Mutating a minibinder against a prolyl 4-hydroxylase-like protein

The target was a prolyl 4-hydroxylase alpha subunit Fe(2+) 2OG dioxygenase domain-containing protein from Candidatus Pelagibacterales, possibly just one domain of it. The site spanned an exposed strand edge, a neighbouring hydrophobic patch and part of a helix. Nothing was measured at the bench, and every structure and outcome here came from a computational prediction.

Target sequence: MKTIDNFLDQKIFNKILSVILEAKFPWNFVNGKSKLQDGDFQFTHLFVDDGGQIVSPYYKIILPILKKIDPKSTYRVKANLTTKKEINKKSLMHVDTNLENIKTAVFYCNDNNGSTLFQNGKKVTSKANRIVIFDGHQKHCGVDCTDENIRVVINFNFYEK

Starting binder, 63 residues: MKLSEEEKEEIEEKASDALFPVLAEHARKQGKLDSDDPKFKANAQLEERDDGEVRMNITFVEK

Predicted complex (target, then binder):
Amino acid sequence: MKTIDNFLDQKIFNKILSVILEAKFPWNFVNGKSKLQDGDFQFTHLFVDDGGQIVSPYYKIILPILKKIDPKSTYRVKANLTTKKEINKKSLMHVDTNLENIKTAVFYCNDNNGSTLFQNGKKVTSKANRIVIFDGHQKHCGVDCTDENIRVVINFNFYEK
Amino acid sequence: MKLSEEEKEEIEEKASDALFPVLAEHARKQGKLDSDDPKFKANAQLEERDDGEVRMNITFVEK
């Protein structure tokens, strides 16, 4: 597991953030399997669908992240937005995909007290322009924030060179 | 996945309340929101699209 702060040049990061935070940026609703009272819903934006298919007109904004990751190939890229909770609510422990030798990265778009929690107890707190890269078989979950109105991440599944 | 009318309204209200401060601050920094006038809010509306996806549409409106 590798965590890198200030991953992108600040001007490049600010541009990505500015696009994602425009009212016209399309977010899709995703309902959790539990009650809405618990805030189990989230919003997503799919840039690259399973198998590397580009599906977003906004794909170009994440290219600076992909260029710096420098993968052999990209499998999926998806942004997730969750809203503020009363507690640091954990999602279900999971892997993003069961594909052999796949890597996962989480790119954090804003500072908040939410985090990525790993099954081994390690935690990576959300900090703007931070990325964490880990083996795709490592179980992890998102932890919602209580101190900001939203938590935004961009998730990458890819093969290394 | 289908949402009841009540569930849809609840999500729209929660999303509007959470997103407005963030989106308004960004819009002000870009010079796209006219004022710091507190009478504006975000209006989040869920739209079911022809392909079955549910999209969130956000506009700034007067309270």

The binder's first helix lay across the site, with I11 against target F29 and L36, K14 against target F41, and A18 against target T83. Further along, binder V22, L23 and H26 gathered around target L21, and binder K32, in a loop, formed a salt bridge with target E22. The binder's second strand paired with the target through backbone hydrogen bonds, V54 to target F29 and M56 to target W27. All mutations were in the binder, and each candidate was built from and compared with the incumbent, the best design so far.

Carrying I11A+L19I, the binder was predicted to be impaired in binding relative to the starting design. It could not be placed on the target with confidence. Alanine removed most of the side chain that had reached target F29 and L36, while isoleucine changed the shape of the residue facing target L81. Either could have loosened the helix's hydrophobic fit.

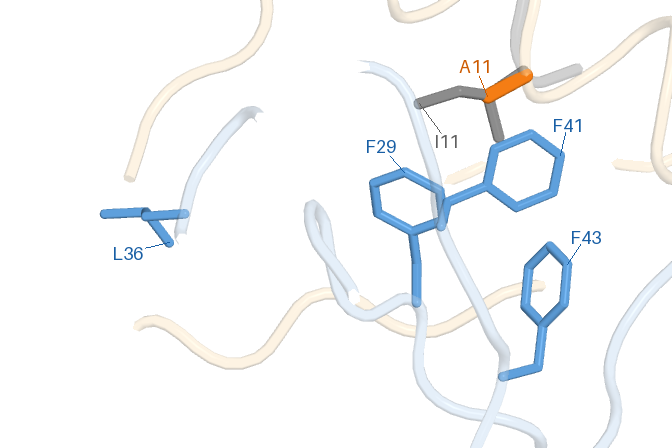
I11A near target F29, L36, F41 and F43, with the old side chain gray, the new one orange and the target's residues blue. Here and below, any dashes link polar atoms that lie close in one sampled model; the text follows the consensus of the predictions, so the two can differ.

In terms of binding the target, V22K+F60Y was expected to be inferior to the incumbent. No reliable complex emerged. Binder V22 had rested between target L21 and I150, a greasy setting that would plausibly resist a charge. The added hydroxyl at position 60, on the second strand and only grazing target A23, seemed the milder change, but it was not tested separately.

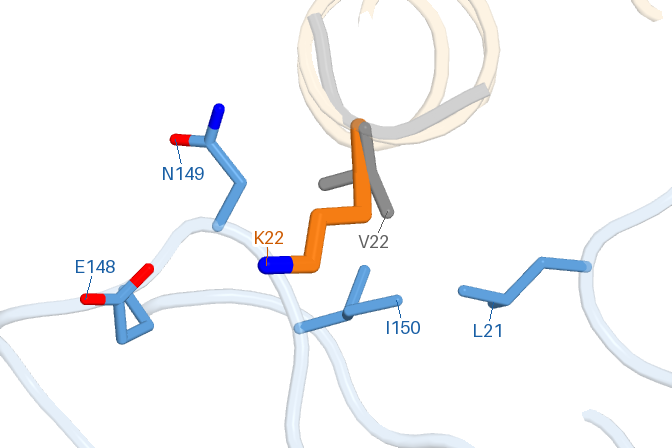
V22K beside target L21, E148, N149 and I150.

With A18S+M56Q, the modelled binder gripped the target worse. Its position was again uncertain. Both mutations put polar groups where nonpolar ones had met the target, A18 at target T83 and M56 at target W27 and F43. Burying a hydroxyl or amide without a partner costs energy, which may have been the trouble.

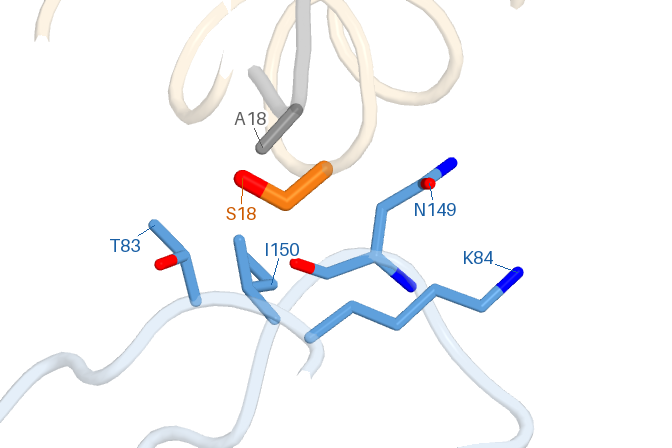
A18S, laid onto the earlier design's pose, near target T83, K84, N149 and I150.

Carrying L46I+E53Q, the binder came out weaker than the incumbent in predicted binding. On the first strand, isoleucine 46 gave up the leucine's contact with target F29. Glutamine 53, on the second, still hydrogen-bonded to target N28 but fitted less closely against it. Binder F60 settled onto target A23, while M1 and E7 lost target N31 and L36. Thinner coverage around target F29 was a possible cause.

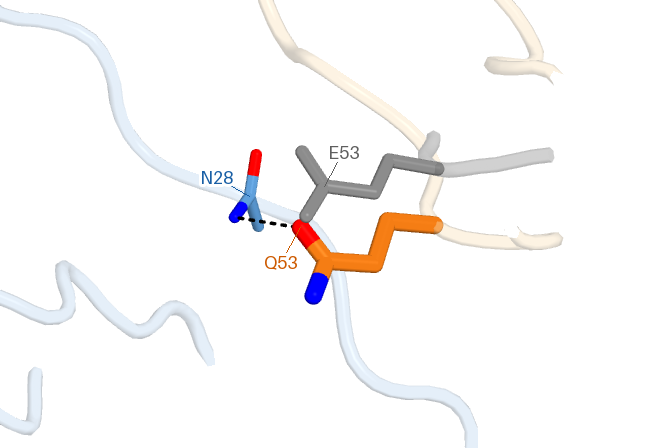
E53Q next to target N28.

As a partner for the target, A18Y+M56L was computed to be superior to the incumbent. Where alanine had touched only target T83, tyrosine also reached K84 and N149, and its backbone hydrogen-bonded to N149. Leucine 56 preserved both the backbone bond to target W27 and the contacts with W27 and F43. The ring's wider reach was the likelier benefit, though the pair was not separated, and it came despite lost contacts with target L36 and between binder H26 and target E22. This candidate became the incumbent.

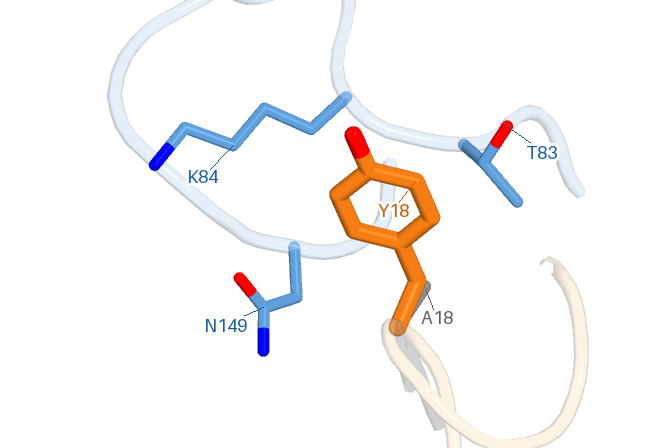
A18Y with target T83, K84 and N149.

With K32R+V54I, the predicted grip was about the same. Arginine kept the salt bridge to target E22, and isoleucine kept the backbone bond and side-chain contact with target F29. Each conservative swap apparently did its predecessor's job, and the incumbent stood.

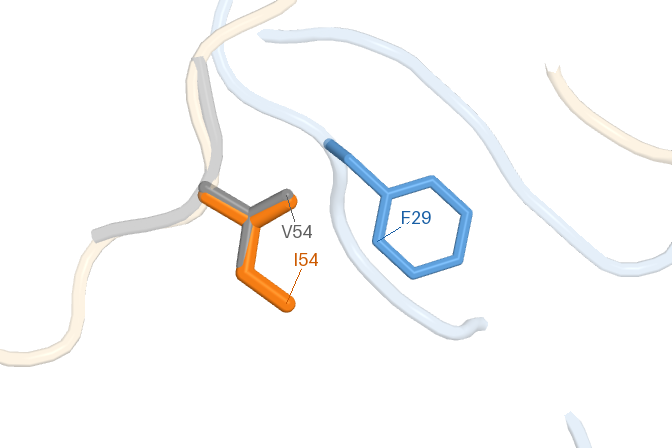
V54I against target F29.

Carrying I11L+I58M, the binder was severely impaired in predicted binding. Yet leucine 11 held on to target F29 and added F41, and methionine 58, on the second strand, met target A23 more fully than isoleucine had. The contacts did not explain the drop.

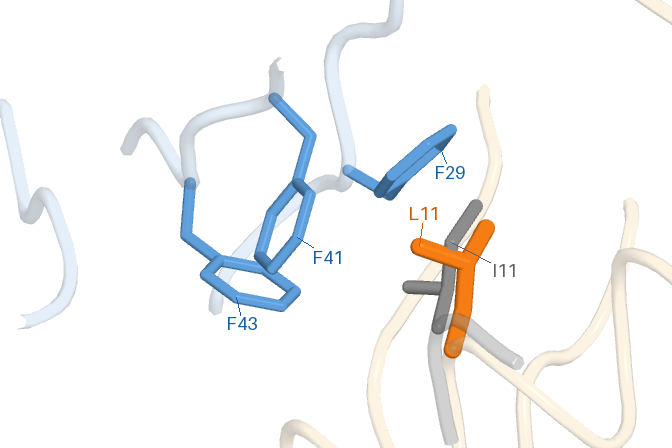
I11L among target F29, F41 and F43.

For binding the target, R49L was modelled as on par with the incumbent. Neither side chain at this first-strand position made a lasting contact with the target, so removing the charge presumably mattered little. Binder E53 eased away from target N28, and the mutation was not kept.

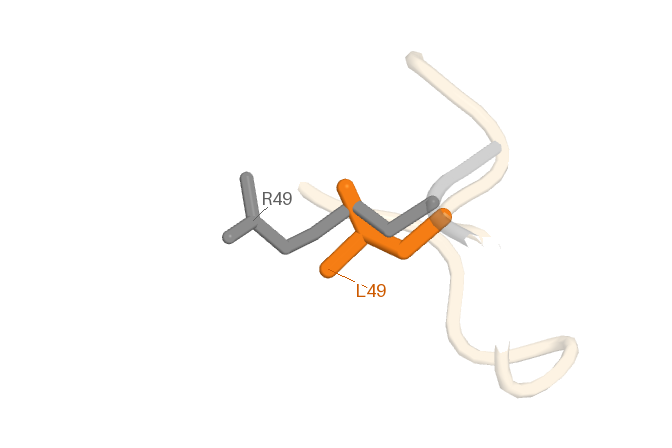
R49L, with no target residue close enough to be drawn.

With K14I, the binder was predicted to grip the target better. Lysine had leaned on target F41, whereas isoleucine covered both F41 and T83. Binder E7 and I11 also regained target L36, although L56 lost its side-chain contact with target W27. As a lone mutation, K14I could take the credit, probably because a compact hydrocarbon suited the aromatic ring and threonine methyl better than a flexible, charged chain. It joined A18Y+M56L in the incumbent.

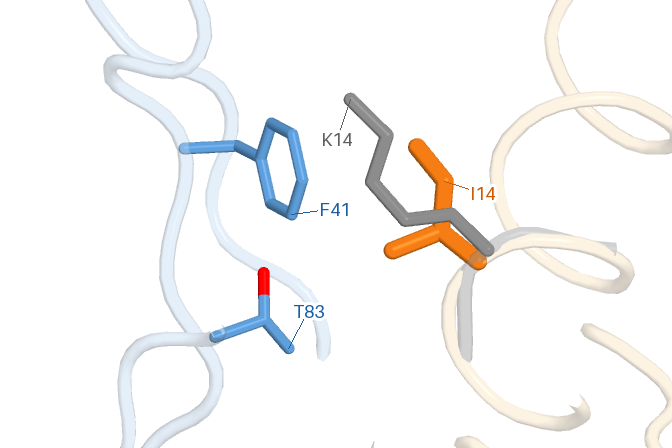
K14I between target F41 and T83.

Carrying R55W+F60A, the binder fell behind the incumbent in computed binding. Tryptophan spread over target P26, W27 and N28 but lacked the arginine's hydrogen bond to N28. Alanine 60 no longer reached target A23, which binder I58 took up. Binder E53 also lost its hydrogen bond to target N28, and H26 its bond to target S18. The extra surface seemingly did not repay these losses.

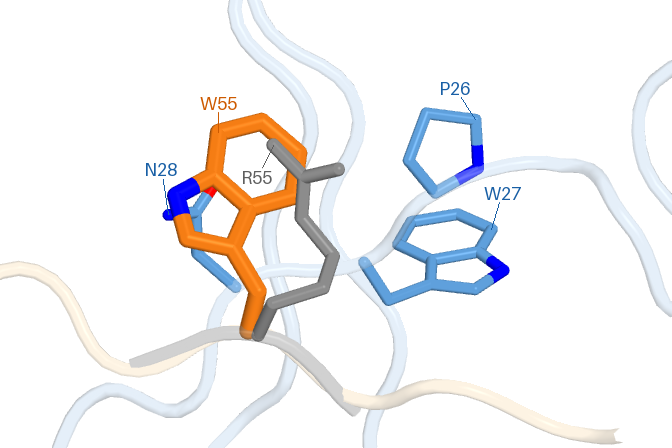
R55W along target P26, W27 and N28.

In predicted binding, I11V+Y18H was level with the incumbent. Valine, branched near the backbone like isoleucine, retained target F29, L36 and F43 and added F41. Histidine covered target T83, K84 and N149 as tyrosine had, with a hydrogen bond to N149. A smaller branched residue and a different ring thus appeared acceptable together, but they were not carried forward.

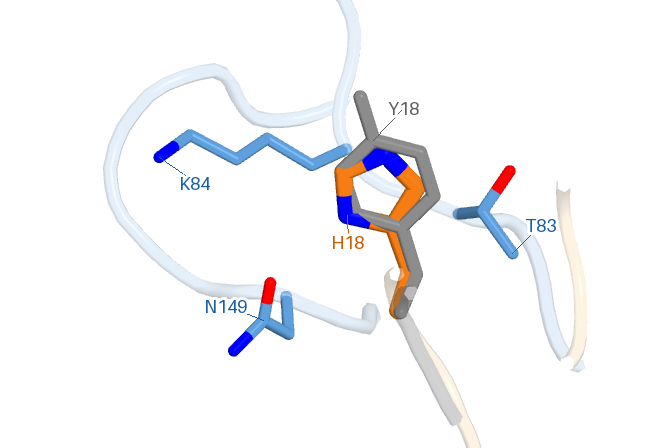
Y18H beside target T83, K84 and N149.

With E10Y+I14F, the expected grip on the target was worse. In the helix, glutamate 10 had only brushed target L36 and Q37, while tyrosine lay against L36 and F41 and hydrogen-bonded to the backbone of D38. Phenylalanine 14 added target D38 and G39 to F41 and T83. However, binder Y18 lost its close fit with target N149. Rings on successive helical turns may have crowded the helix out of its seat.

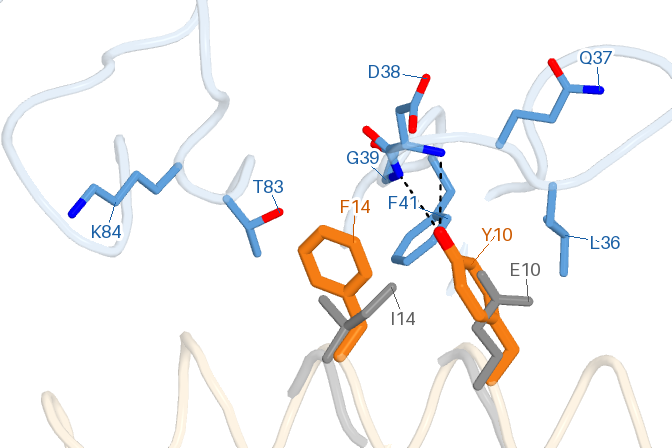
E10Y and I14F near target L36, Q37, D38, G39, F41, T83 and K84.

Carrying L23M+E53T, the binder was unchanged in predicted binding. Methionine only skimmed target L21, A23 and their neighbours, where leucine had sat firmly, and threonine lost the hydrogen bond to target N28. Meanwhile binder L19 gained target L81 and I58 gained target A23, perhaps in compensation. The incumbent was retained.

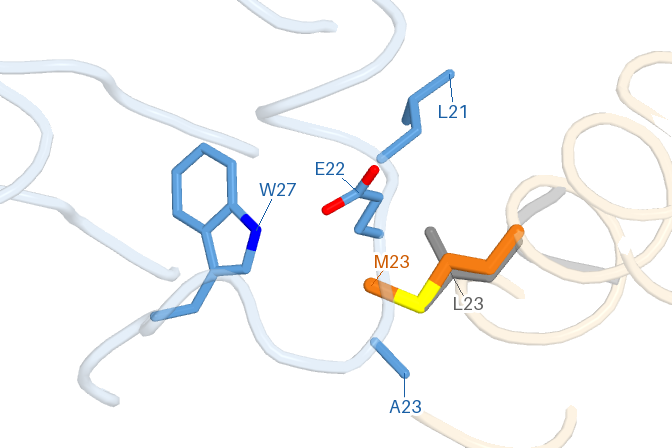
L23M near target L21, E22, A23 and W27.

As modelled, Y18P+L56F was far inferior to the incumbent in binding the target. No dependable pose was found. Proline removed the ring that had covered target T83, K84 and N149, and it lacks the backbone NH needed in mid-helix. Phenylalanine may also have been too bulky between the paired strand and target F43.

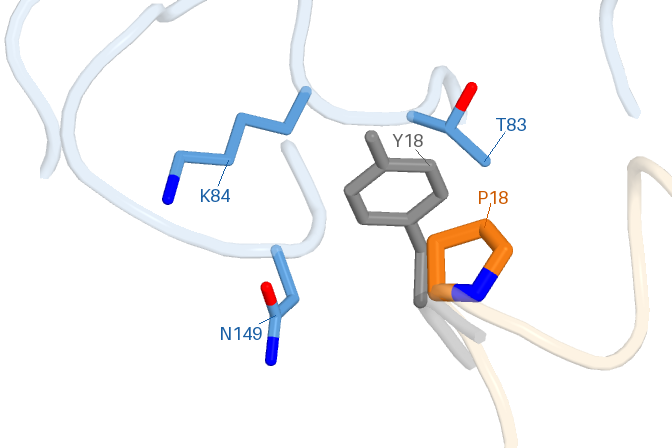
Y18P by target T83, K84 and N149.

With E7F+I11S, the computed grip was much worse. Phenylalanine 7, early in the helix, added target F29 and N31 to the glutamate's contact with L36, and binder L19 and L46 gained target L81 and F29. Serine 11, however, kept only target F29, losing L36 and F43. A small polar residue was probably a poor match for that hydrophobic hollow, though the new ring could also have contributed.

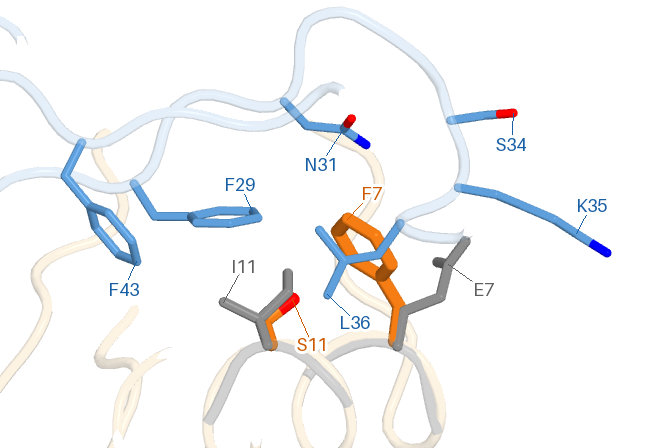
E7F and I11S near target F29, N31, S34, K35, L36 and F43.

Carrying L19F+K32Y, the binder was predicted to bind less well than the incumbent. Phenylalanine 19 traded target I150 for W27 and L81. Tyrosine 32 hardly reached target E22 and, being uncharged, could not form the salt bridge that lysine and arginine had both made. The missing charge, the larger residue at 19, or both could have been responsible.

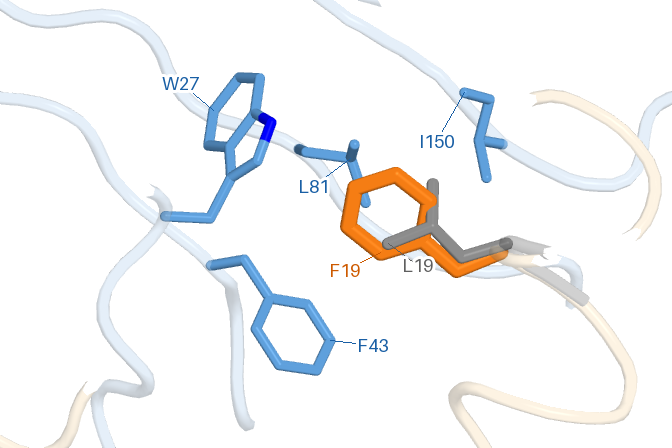
L19F among target W27, F43, L81 and I150.

In terms of binding the target, H26N+V54I was expected to surpass the incumbent. Histidine 26, late in the helix, had hydrogen-bonded to the backbone of target S18. Asparagine bonded to the backbones of both S18 and L21, as suits an amide near the end of a target helix. Isoleucine 54 met target F29 just as valine had. Since V54I had brought no gain alongside K32R, H26N was the more probable contributor. Both mutations entered the incumbent.

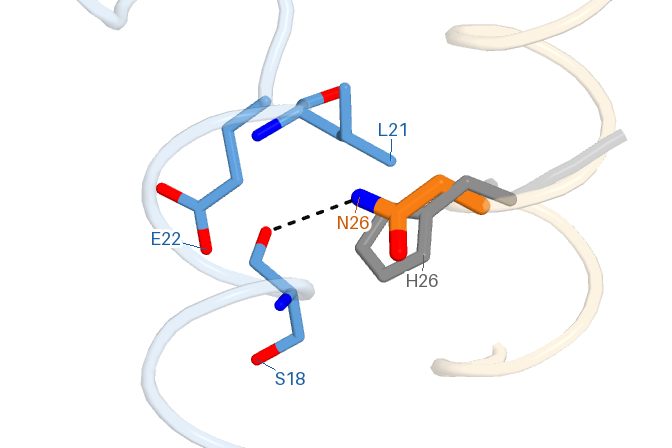
H26N next to target S18, L21 and E22.

With E48D, the modelled binder held the target about equally well. This first-strand position had no persistent target contact before or after, and shortening the side chain left its charge intact. The incumbent stayed.

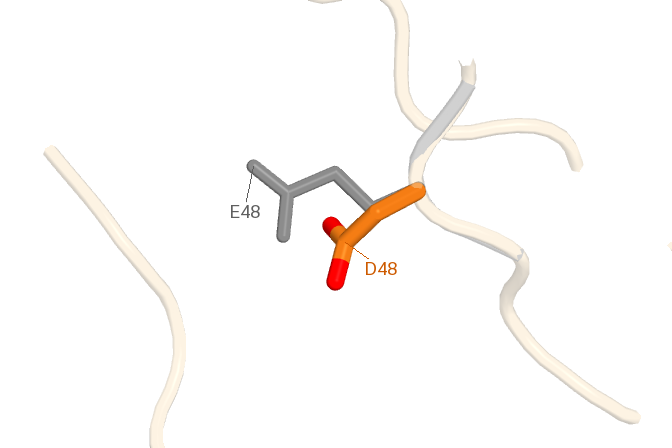
E48D, with no target residue near enough to be drawn.

Carrying I11P+L56I, the binder was impaired in computed binding relative to the incumbent. Proline 11 still touched target F29 and F41 but lost F43, and it may have strained the helix. Isoleucine 56 kept the backbone bond to target W27 and the contact with F43, while adding side-chain contact with W27. Binder L19 and L46 also gained target L81 and F29. Proline was the more obvious suspect, without being isolated.

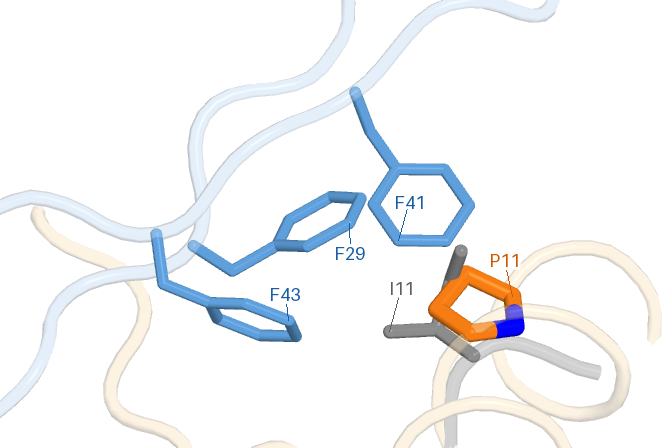
I11P near target F29, F41 and F43.

The best design overall carried K14I+A18Y+H26N+V54I+M56L. It was predicted to bind far better than the start, with a confidently modelled interface.

Final sequence: MKLSEEEKEEIEEIASDYLFPVLAENARKQGKLDSDDPKFKANAQLEERDDGEIRLNITFVEK

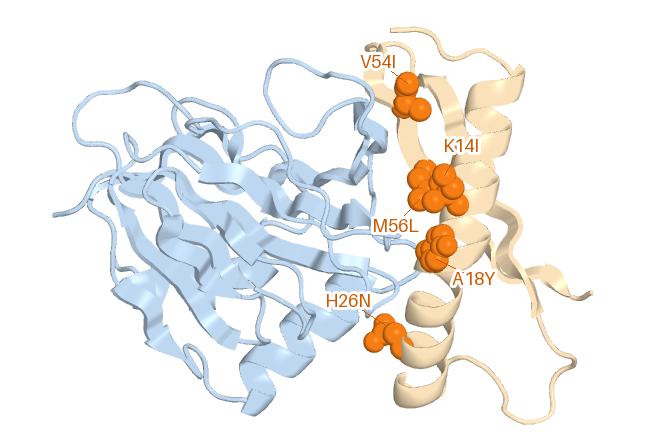
The final complex, with the target pale blue, the binder pale orange and the side chains that differ from the start as orange spheres.

For this target, the predictions favored a helix with a closely fitted hydrophobic face. That meant isoleucine or valine at binder position 11 for target F29, F41 and F43, isoleucine at 14 for target F41 and T83, and tyrosine or histidine at 18 for target T83, K84 and N149. Binder positions 19, 22 and 23 stayed aliphatic around target I150 and L21. Along the target's strand edge, the favored designs paired their backbone with W27 and F29, using valine or isoleucine at binder position 54 and leucine at 56, while binder F60 met target A23. The preferred polar contacts were asparagine at 26 for the backbone of target S18 and L21, a positive charge at 32 for target E22, and arginine at 55 for target N28. Binder positions 48 and 49 tolerated the changes tried.

The predictions disfavored candidates with proline in the helix, polar or charged residues at 11, 22 or 56, alanine or leucine at 11, or added aromatic bulk at 7, 10, 14, 19, 55 or 56. These warnings came from paired mutations, so individual blame remained uncertain. Several such candidates touched more of the target and still had weaker predicted binding, which suggested that fit mattered more than extra contact.